A binder for elongation factor Ts from the Patescibacteria group faces a mixed chemical problem. Acidic, basic and nonpolar side chains lie close together across the site's helices, strands and loops, and burying any charge without a partner costs its favorable contact with water. Every structure and binding effect described here is computed rather than measured.

The target sequence: MEKALNQGVVESYIHSNRKVGVLLELRCETDFVARTDEFKTLAHELCLQVAALNPKKSELMGQPWIKDAAKTIKDLITEYAEKLGENIVVKRFIRYEL

The starting nanobody: QVQLVESGGGVVQPGRSLRLSCAASGSVSNILIMGWYRQAPGKQRELVASINVRINKTNYADSVKGRFTISRDNSKNTMYLQMNSLKPEDTAVYYCYAKLLILYEEDEDKKYDYWGQGTQVTVSS

This is the structural model for those sequences.
């Protein structure tokens, strides 16, 4: 079956100490949304979250957000999807640490 | 699982009005977008109007701006399309549409776009 969430970005983050790096693929429905500042901000925040807490993929959605622990990552993604009017999923990510 | 049932189509003269209704049932709390599409014979289905039900933002095709109005009755999970100043070019089958919110990769393979059966609108003298 053809996947509807075929757009998005691959976002990267290298921590200032150069010993932690993250790549994260965030998917949405259209190229228009993928190019918005809002979508790119979400992708960046998710990279920061992964860098800080080193979650397994199954753990990420349930983690309290590092910038506001009253919200989970699930809540954060939901807020962006509602604001942007498109479904948004985290497809995959990888974290390296030296 | 969402079911959508349209009503209100018919045959009218140019310049007249019609009001379409779409009743939604099932997992309606998960709806992110509702809207109306239309398809004329030999043409591709096109967006007419939509509403983001989470922030109440509406969008309209240029061809219907100022003539059509999309609205919702939150208590009945029913969406409406008020079509004023109808033209022969508005003749089409009109489809109700709903898109559900999904959050997880494993839900990508599940159906989250739903369509009604369509209701015919014919504008002719």
């Amino acid at each position: 079956m053809e996947k509807a969430l075929n757009q998005g970005v691959v976002e990267s983050y290298i921590h200032s100490n150069r010993k932690v790096g993250v790549l994260l693929e965030l998917r949405c429905e259209t190229d228009f949304v993928a190019r918005t500042d809002e979508f790119k901000t979400l992708a960046h925040e998710l990279c920061l979250q992964v860098a800080a807490l080193n979650p397994k993929k199954s753990e990420l959605m349930g983690q309290p957000w590092i910038k506001d622990a009253a919200k989970t990552i699930k809540d954060l993604i939901t807020e962006y999807a509602e604001k942007l009017g498109e479904n948004i999923v985290v497809k995959r990510f990888i974290r390296y640490e030296l | 699982q969402v079911q959508l049932v349209e009503s209100g189509g018919g045959v009218v003269q140019p310049g007249r009005s019609l009001r379409l209704s779409c009743a939604a049932s099932g997992s309606v709390s998960n709806i992110l977008i509702m809207g109306w599409y239309r398809q004329a014979p030999g043409k591709q289905r096109e967006l007419v109007a939509s509403i983001n039900v989470r922030i109440n933002k509406t969008n309209y095709a240029d061809s219907v701006k100022g003539r059509f109005t999309i609205s919702r009755d939150n208590s009945k999970n029913t969406m409406y399309l008020q079509m004023n100043s109808l033209k022969p070019e508005d003749t089409a089958v009109y489809y109700c549409y709903a898109k559900l919110l999904i959050l997880y990769e494993e839900d990508e393979d599940k159906k989250y776009d739903y369509w009604g059966q369509g209701t015919q609108v014919t504008v002719s003298s």

Numbering runs sequentially along each chain, not by an antibody scheme. Target residues are labelled as such, and all others are the nanobody's. Each trial is compared with the template, the best design so far.

Initially, CDR1 and CDR2 meet the region around target E82. In CDR3, K99 forms a salt bridge with target E29, the L100 and I102 backbones hydrogen-bond to target N87, and E105 pairs with target K57 and K91.

## Trial 1: Positions 55 and 108

With I55→N and E108→D, predicted affinity falls. Position 55 in CDR2 only grazes the target either way. In CDR3, the shorter aspartate loses glutamate's salt bridge to target K91 and rests against target L5, plausibly a poor setting for a charge.

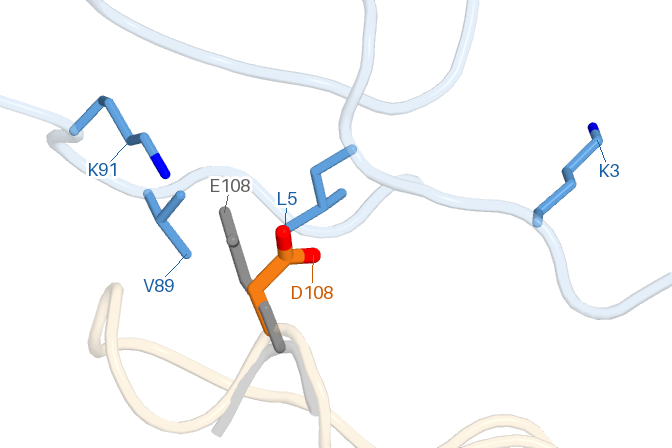
E108→D near target L5 and K91, with the old side chain gray, the new one orange and target residues blue. These views use one predicted model apiece and draw its polar contacts as dashes; the text counts only contacts that most of the models share.

## Trial 2: Positions 55, 103 and 109

The combination I55→L, L103→E and D109→K ranks lower. L55 gains contact with target K83, while K109 finds no lasting partner. At 103 in CDR3, packing against target K74 and T78 gives way to a salt bridge with that lysine, which may not repay the lost nonpolar contact.

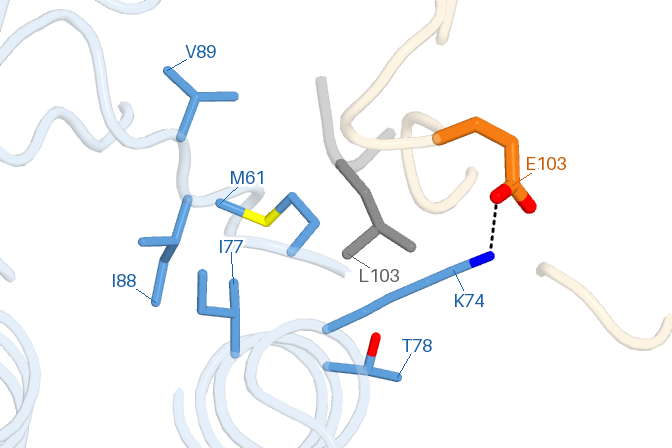
L103→E among target M61, K74 and T78.

## Trial 3: Positions 32, 103 and 109

After L32→A, L103→P and D109→M, the design ranks far lower and cannot be placed reliably on the target. In the template, L32 of CDR1 covers target E82, G85 and E86. Shrinking it or constraining CDR3 with proline could each be responsible.

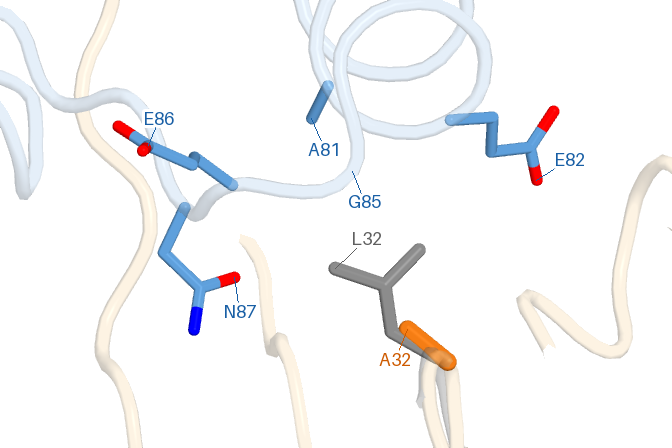
L32→A overlaid on the template's pose, near target E82, G85 and E86.

## Trial 4: Position 108

With E108→I, predicted affinity rises. Isoleucine gives up the salt bridge to target K91 and packs against target L5, R27 and V89. Covering this largely nonpolar patch appears to be worth more than the ion pair. Elsewhere, L103 reaches target M61 and Y112 bonds to the backbone of target K3. This design becomes the template.

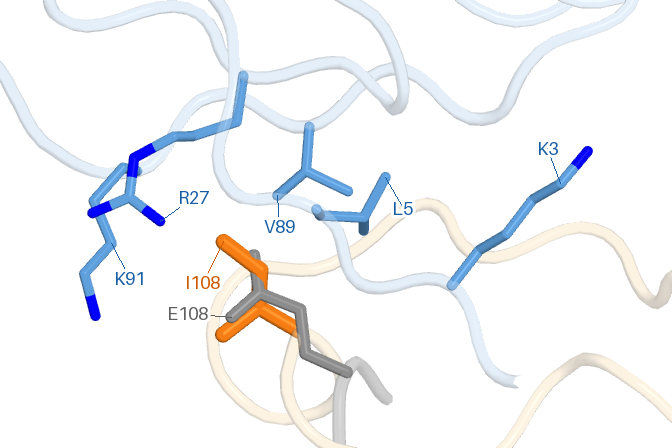
E108→I beside target L5, R27, V89 and K91.

## Trial 5: Positions 54, 103 and 108

The variant carrying R54→G, L103→K and I108→M is inferior by the score. Methionine keeps isoleucine's partners and adds target K91, but G54 loses most contact with target E82. K103 leaves target M61 and brings a positive charge close to target K74, a likely source of repulsion.

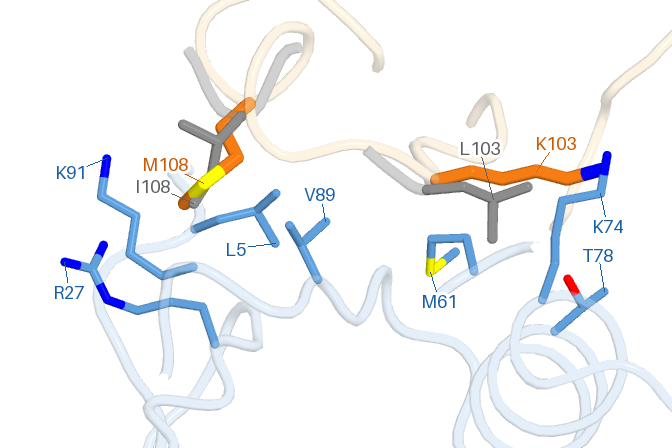
I108→M and L103→K, with target L5, V89, M61 and K74.

## Trial 6: Position 102

I102→P ranks far lower, leaving no dependable model of the complex. I102 packs against target L5 and N87 and hydrogen-bonds to the latter through its backbone. Proline has no amide hydrogen and restricts the backbone, so it probably disrupts this arrangement.

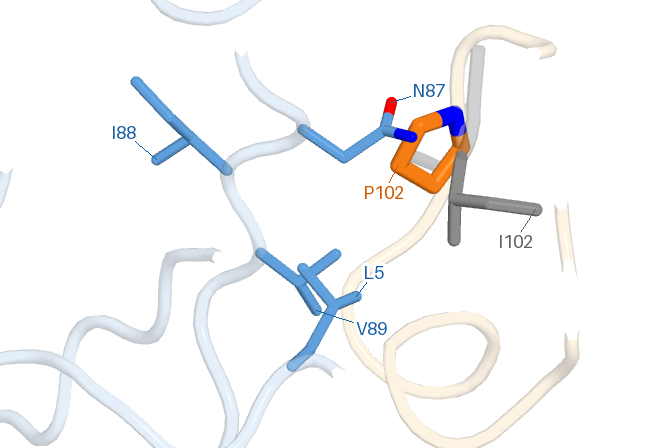
I102→P overlaid on the template's pose, beside target L5 and N87.

## Trial 7: Position 104

The modelled interface deteriorates with Y104→W. Tyrosine lies against target M61, whereas tryptophan holds no stable contact. Neighboring L103 also leaves that methionine, suggesting that the larger ring unsettles this part of CDR3.

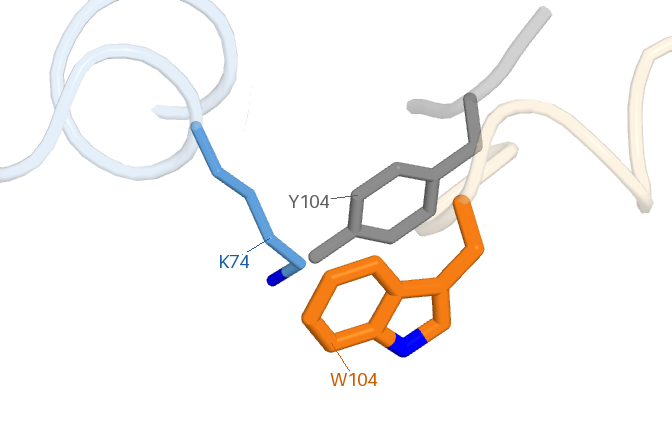
Y104→W near target K74, with the old binder overlaid on the new pose.

## Trial 8: Position 54

R54→Y is predicted to bind more weakly. Both side chains pack against target E82, but I55 loses its contact there and L103 loses target M61. Removing a positive charge beside a glutamate may matter, though the local contacts leave the cause unclear.

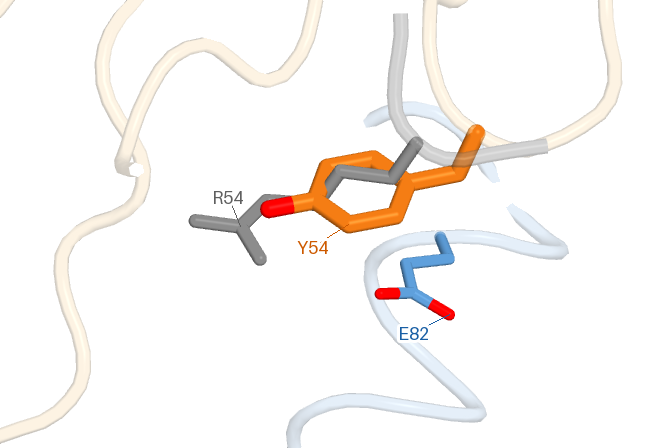
R54→Y next to target E82.

## Trial 9: Positions 99, 108 and 112

Under K99→N, I108→V and Y112→W, predicted affinity falls sharply. N99 loses both the salt bridge to target E29 and the hydrogen bond to the backbone of target G85. V108 no longer reaches target R27, and W112 packs more broadly but drops the bond to target K3. The lysine's loss is a plausible main cause, though it is not isolated.

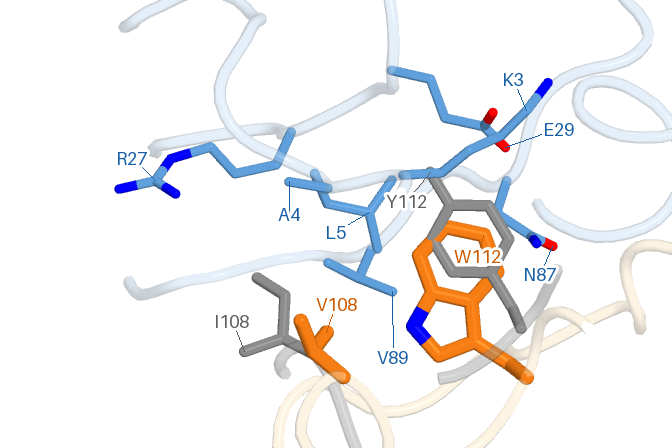
Y112→W and I108→V among target K3, L5, E29 and V89.

## Trial 10: Positions 55, 104 and 105

Together, I55→Q, Y104→W and E105→S leave the ranking about the same. S105 gives up the salt bridges to target K57 and K91, while Q55 gains a hydrogen bond to target E82. Here tryptophan does retain target M61, so its fit seems to depend on context. Gains and losses may cancel, and the template stays.

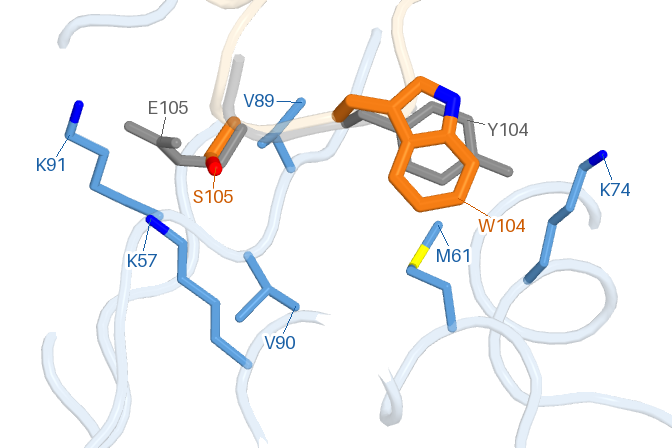
E105→S and Y104→W near target K57, M61 and K91.

## Trial 11: Positions 52, 101 and 103

With N52→L, L101→R and L103→K, the design is far inferior by the score, and its placement is uncertain. Leucine cannot make N52's hydrogen bond to the backbone of target E82. Two new positive charges also enter CDR3, one where the template touches target K74. Their separate costs are unknown.

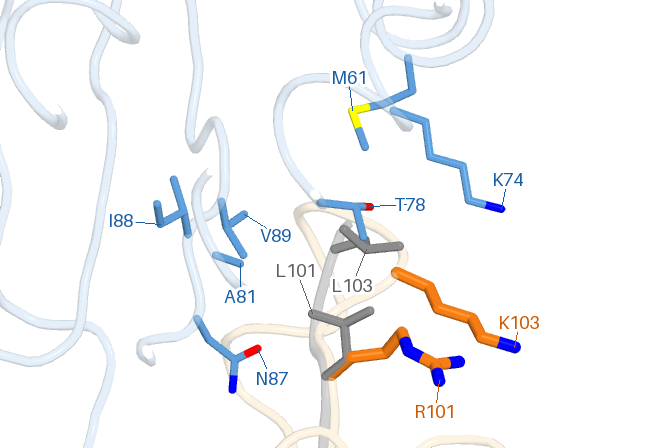
L103→K and L101→R overlaid on the template's pose, near target K74, T78 and N87.

## Trial 12: Position 104

Y104→T ranks lower. Threonine makes no sustained contact, and L103 again slips from target M61. Since a smaller and a larger replacement both show this pattern as single swaps, keeping that methionine covered seems more important than size alone.

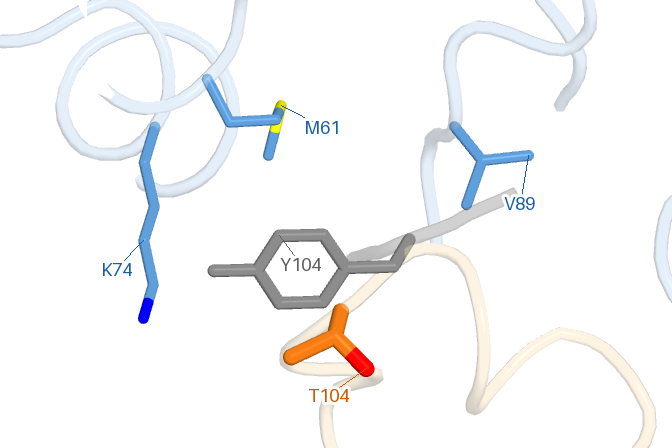
Y104→T with target M61, K74 and V89.

## Trial 13: Position 112

Predicted affinity is essentially unchanged by Y112→N. Asparagine only brushes target N87, abandoning tyrosine's packing on target K3 and E29 and its bond to the former's backbone. Those contacts appear dispensable in this template, which is retained.

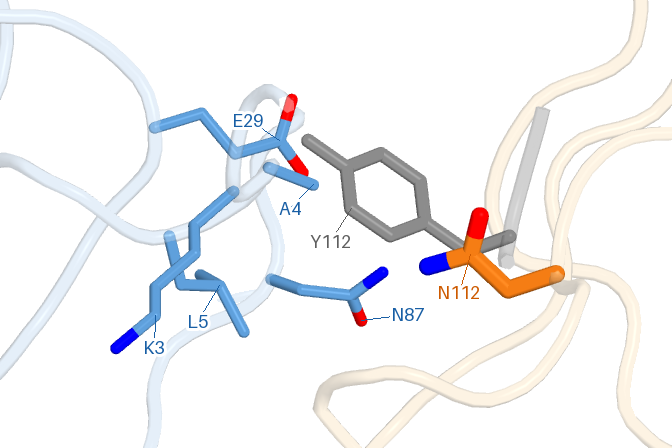
Y112→N near target K3, E29 and N87.

## Trial 14: Positions 52 and 113

The modelled interface improves with N52→R and D113→N. Arginine keeps the hydrogen bond to the backbone of target E82 and adds that of target K83, as suits a long side chain with several donors. N113 trades a bond to target K3 for packing on target E2, and W115 reaches target M1. Either swap may account for the gain, and both enter the template.

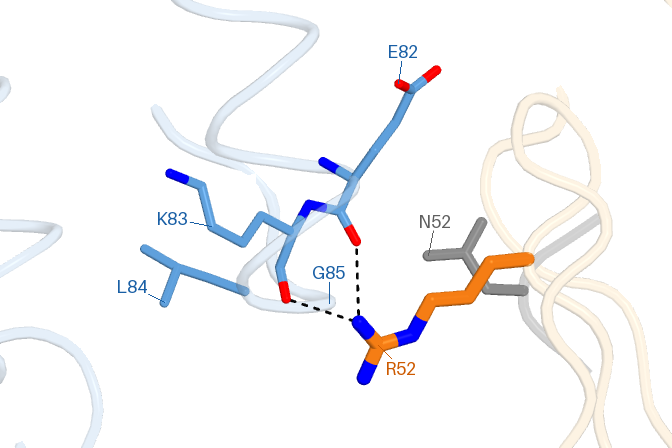
N52→R beside target E82 and K83.

## Trial 15: Position 55

I55→V ranks about level with the template, which stays. Valine packs against target E82 as isoleucine does, so the extra carbon seems to add little. The contact between W115 and target M1 disappears without evident cost.

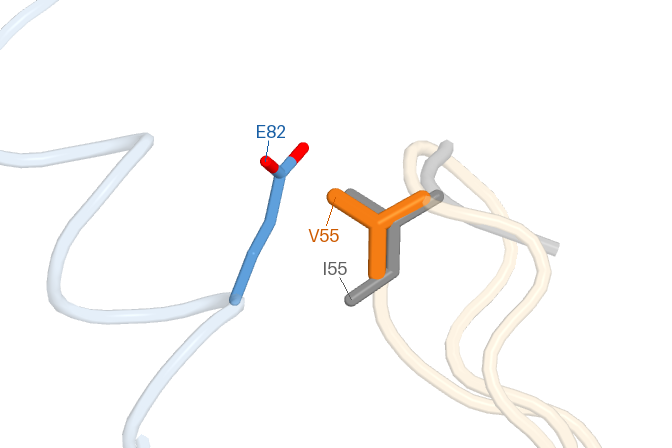
I55→V against target E82.

## Trial 16: Position 103

L103→S is predicted to bind much more weakly. Serine still touches target K74 but loses target M61, and I108 loses target V89. This single swap suggests that position 103 needs nonpolar bulk, consistent with the earlier variants carrying charges there.

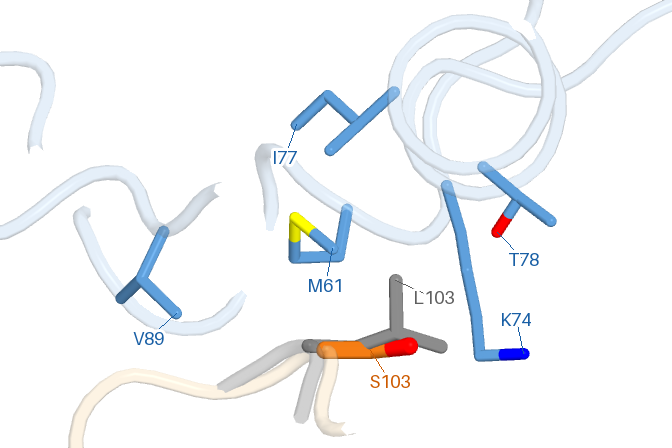
L103→S among target M61, K74 and I77.

## Trial 17: Positions 52, 54 and 103

The design with R52→G, R54→F and L103→I is superior by the score. The hydrogen bonds from R52 and the salt bridge from R54 to target E82 vanish. Instead, F54 lies along the target helix at D75, T78 and E79, and the backbones of F54, I55 and N56 hydrogen-bond to target E82. I103 keeps leucine's partners and adds target I77.

Glycine may let CDR2 rearrange, which could explain why an aromatic ring fits here when tyrosine alone ranked lower. No swap is isolated, and all three pass into the template.

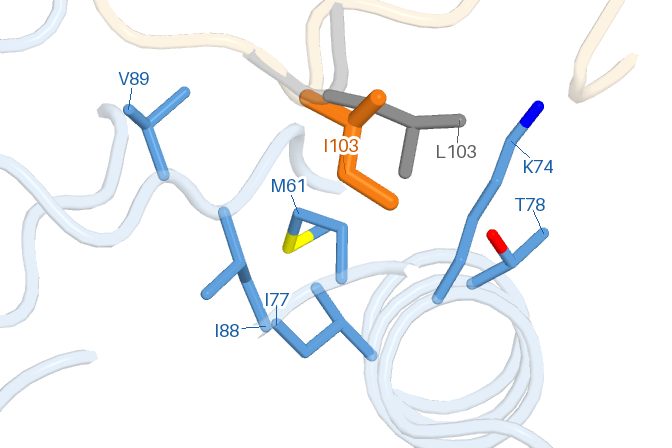
L103→I among target M61, K74 and I77.

## Trial 18: Positions 54, 104 and 112

F54→G, Y104→R and Y112→H together rank lower. G54 keeps its backbone bond to target E82 but loses the ring's packing along the helix. R104 leaves target M61, and H112 merely packs on target E2, without tyrosine's hydrogen bonds to target E2, K3 and E29. Any of these losses could contribute.

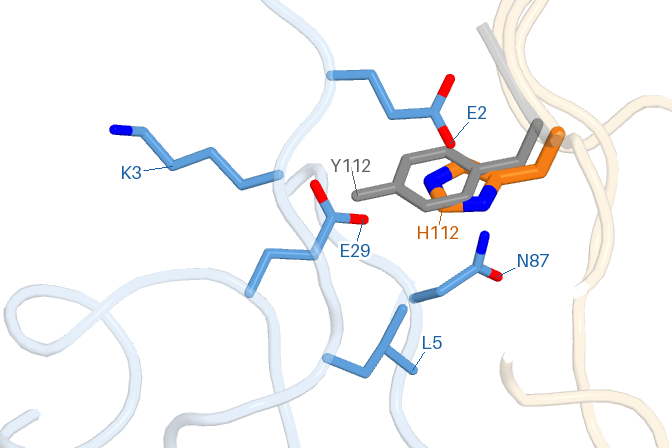
Y112→H near target E2, K3 and E29.

## What the target asks of a binder

The best design comes from trial 17 and ranks far above the start, with a confidently modelled interface. It carries N52→G, R54→F, L103→I, E108→I and D113→N.

Its sequence: QVQLVESGGGVVQPGRSLRLSCAASGSVSNILIMGWYRQAPGKQRELVASIGVFINKTNYADSVKGRFTISRDNSKNTMYLQMNSLKPEDTAVYYCYAKLLIIYEEDIDKKYNYWGQGTQVTVSS

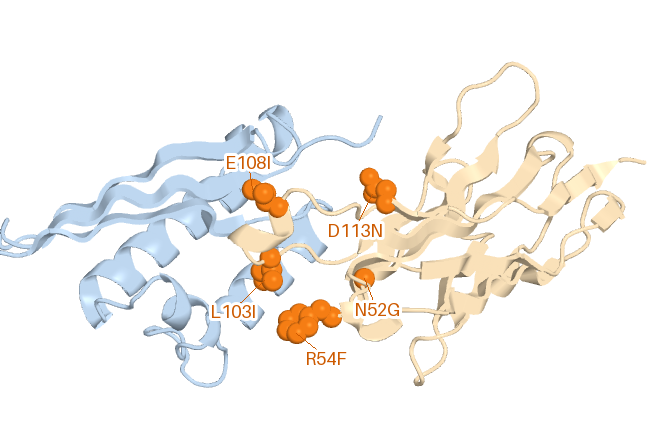
The final complex, with the target pale blue, the binder pale orange and side chains that differ from the start as orange spheres.

The predictions favor nonpolar CDR3 side chains at 108, over target L5 and V89, and at 103, against target M61, K74 and I77. Isoleucine serves at both, with tyrosine at 104 also covering the methionine. In CDR2, they favor glycine at 52 together with phenylalanine at 54, in a loop whose backbone bonds to target E82.

The polar contacts to preserve are those of K99 with target E29 and G85, and those of the L100 and I102 backbones with target N87. Positions 55 and 112 tolerate some change, at least in earlier templates. The predictions argue against proline at 102, a small polar or charged residue at 103, an acid at 108, and swaps at 104 that uncover target M61.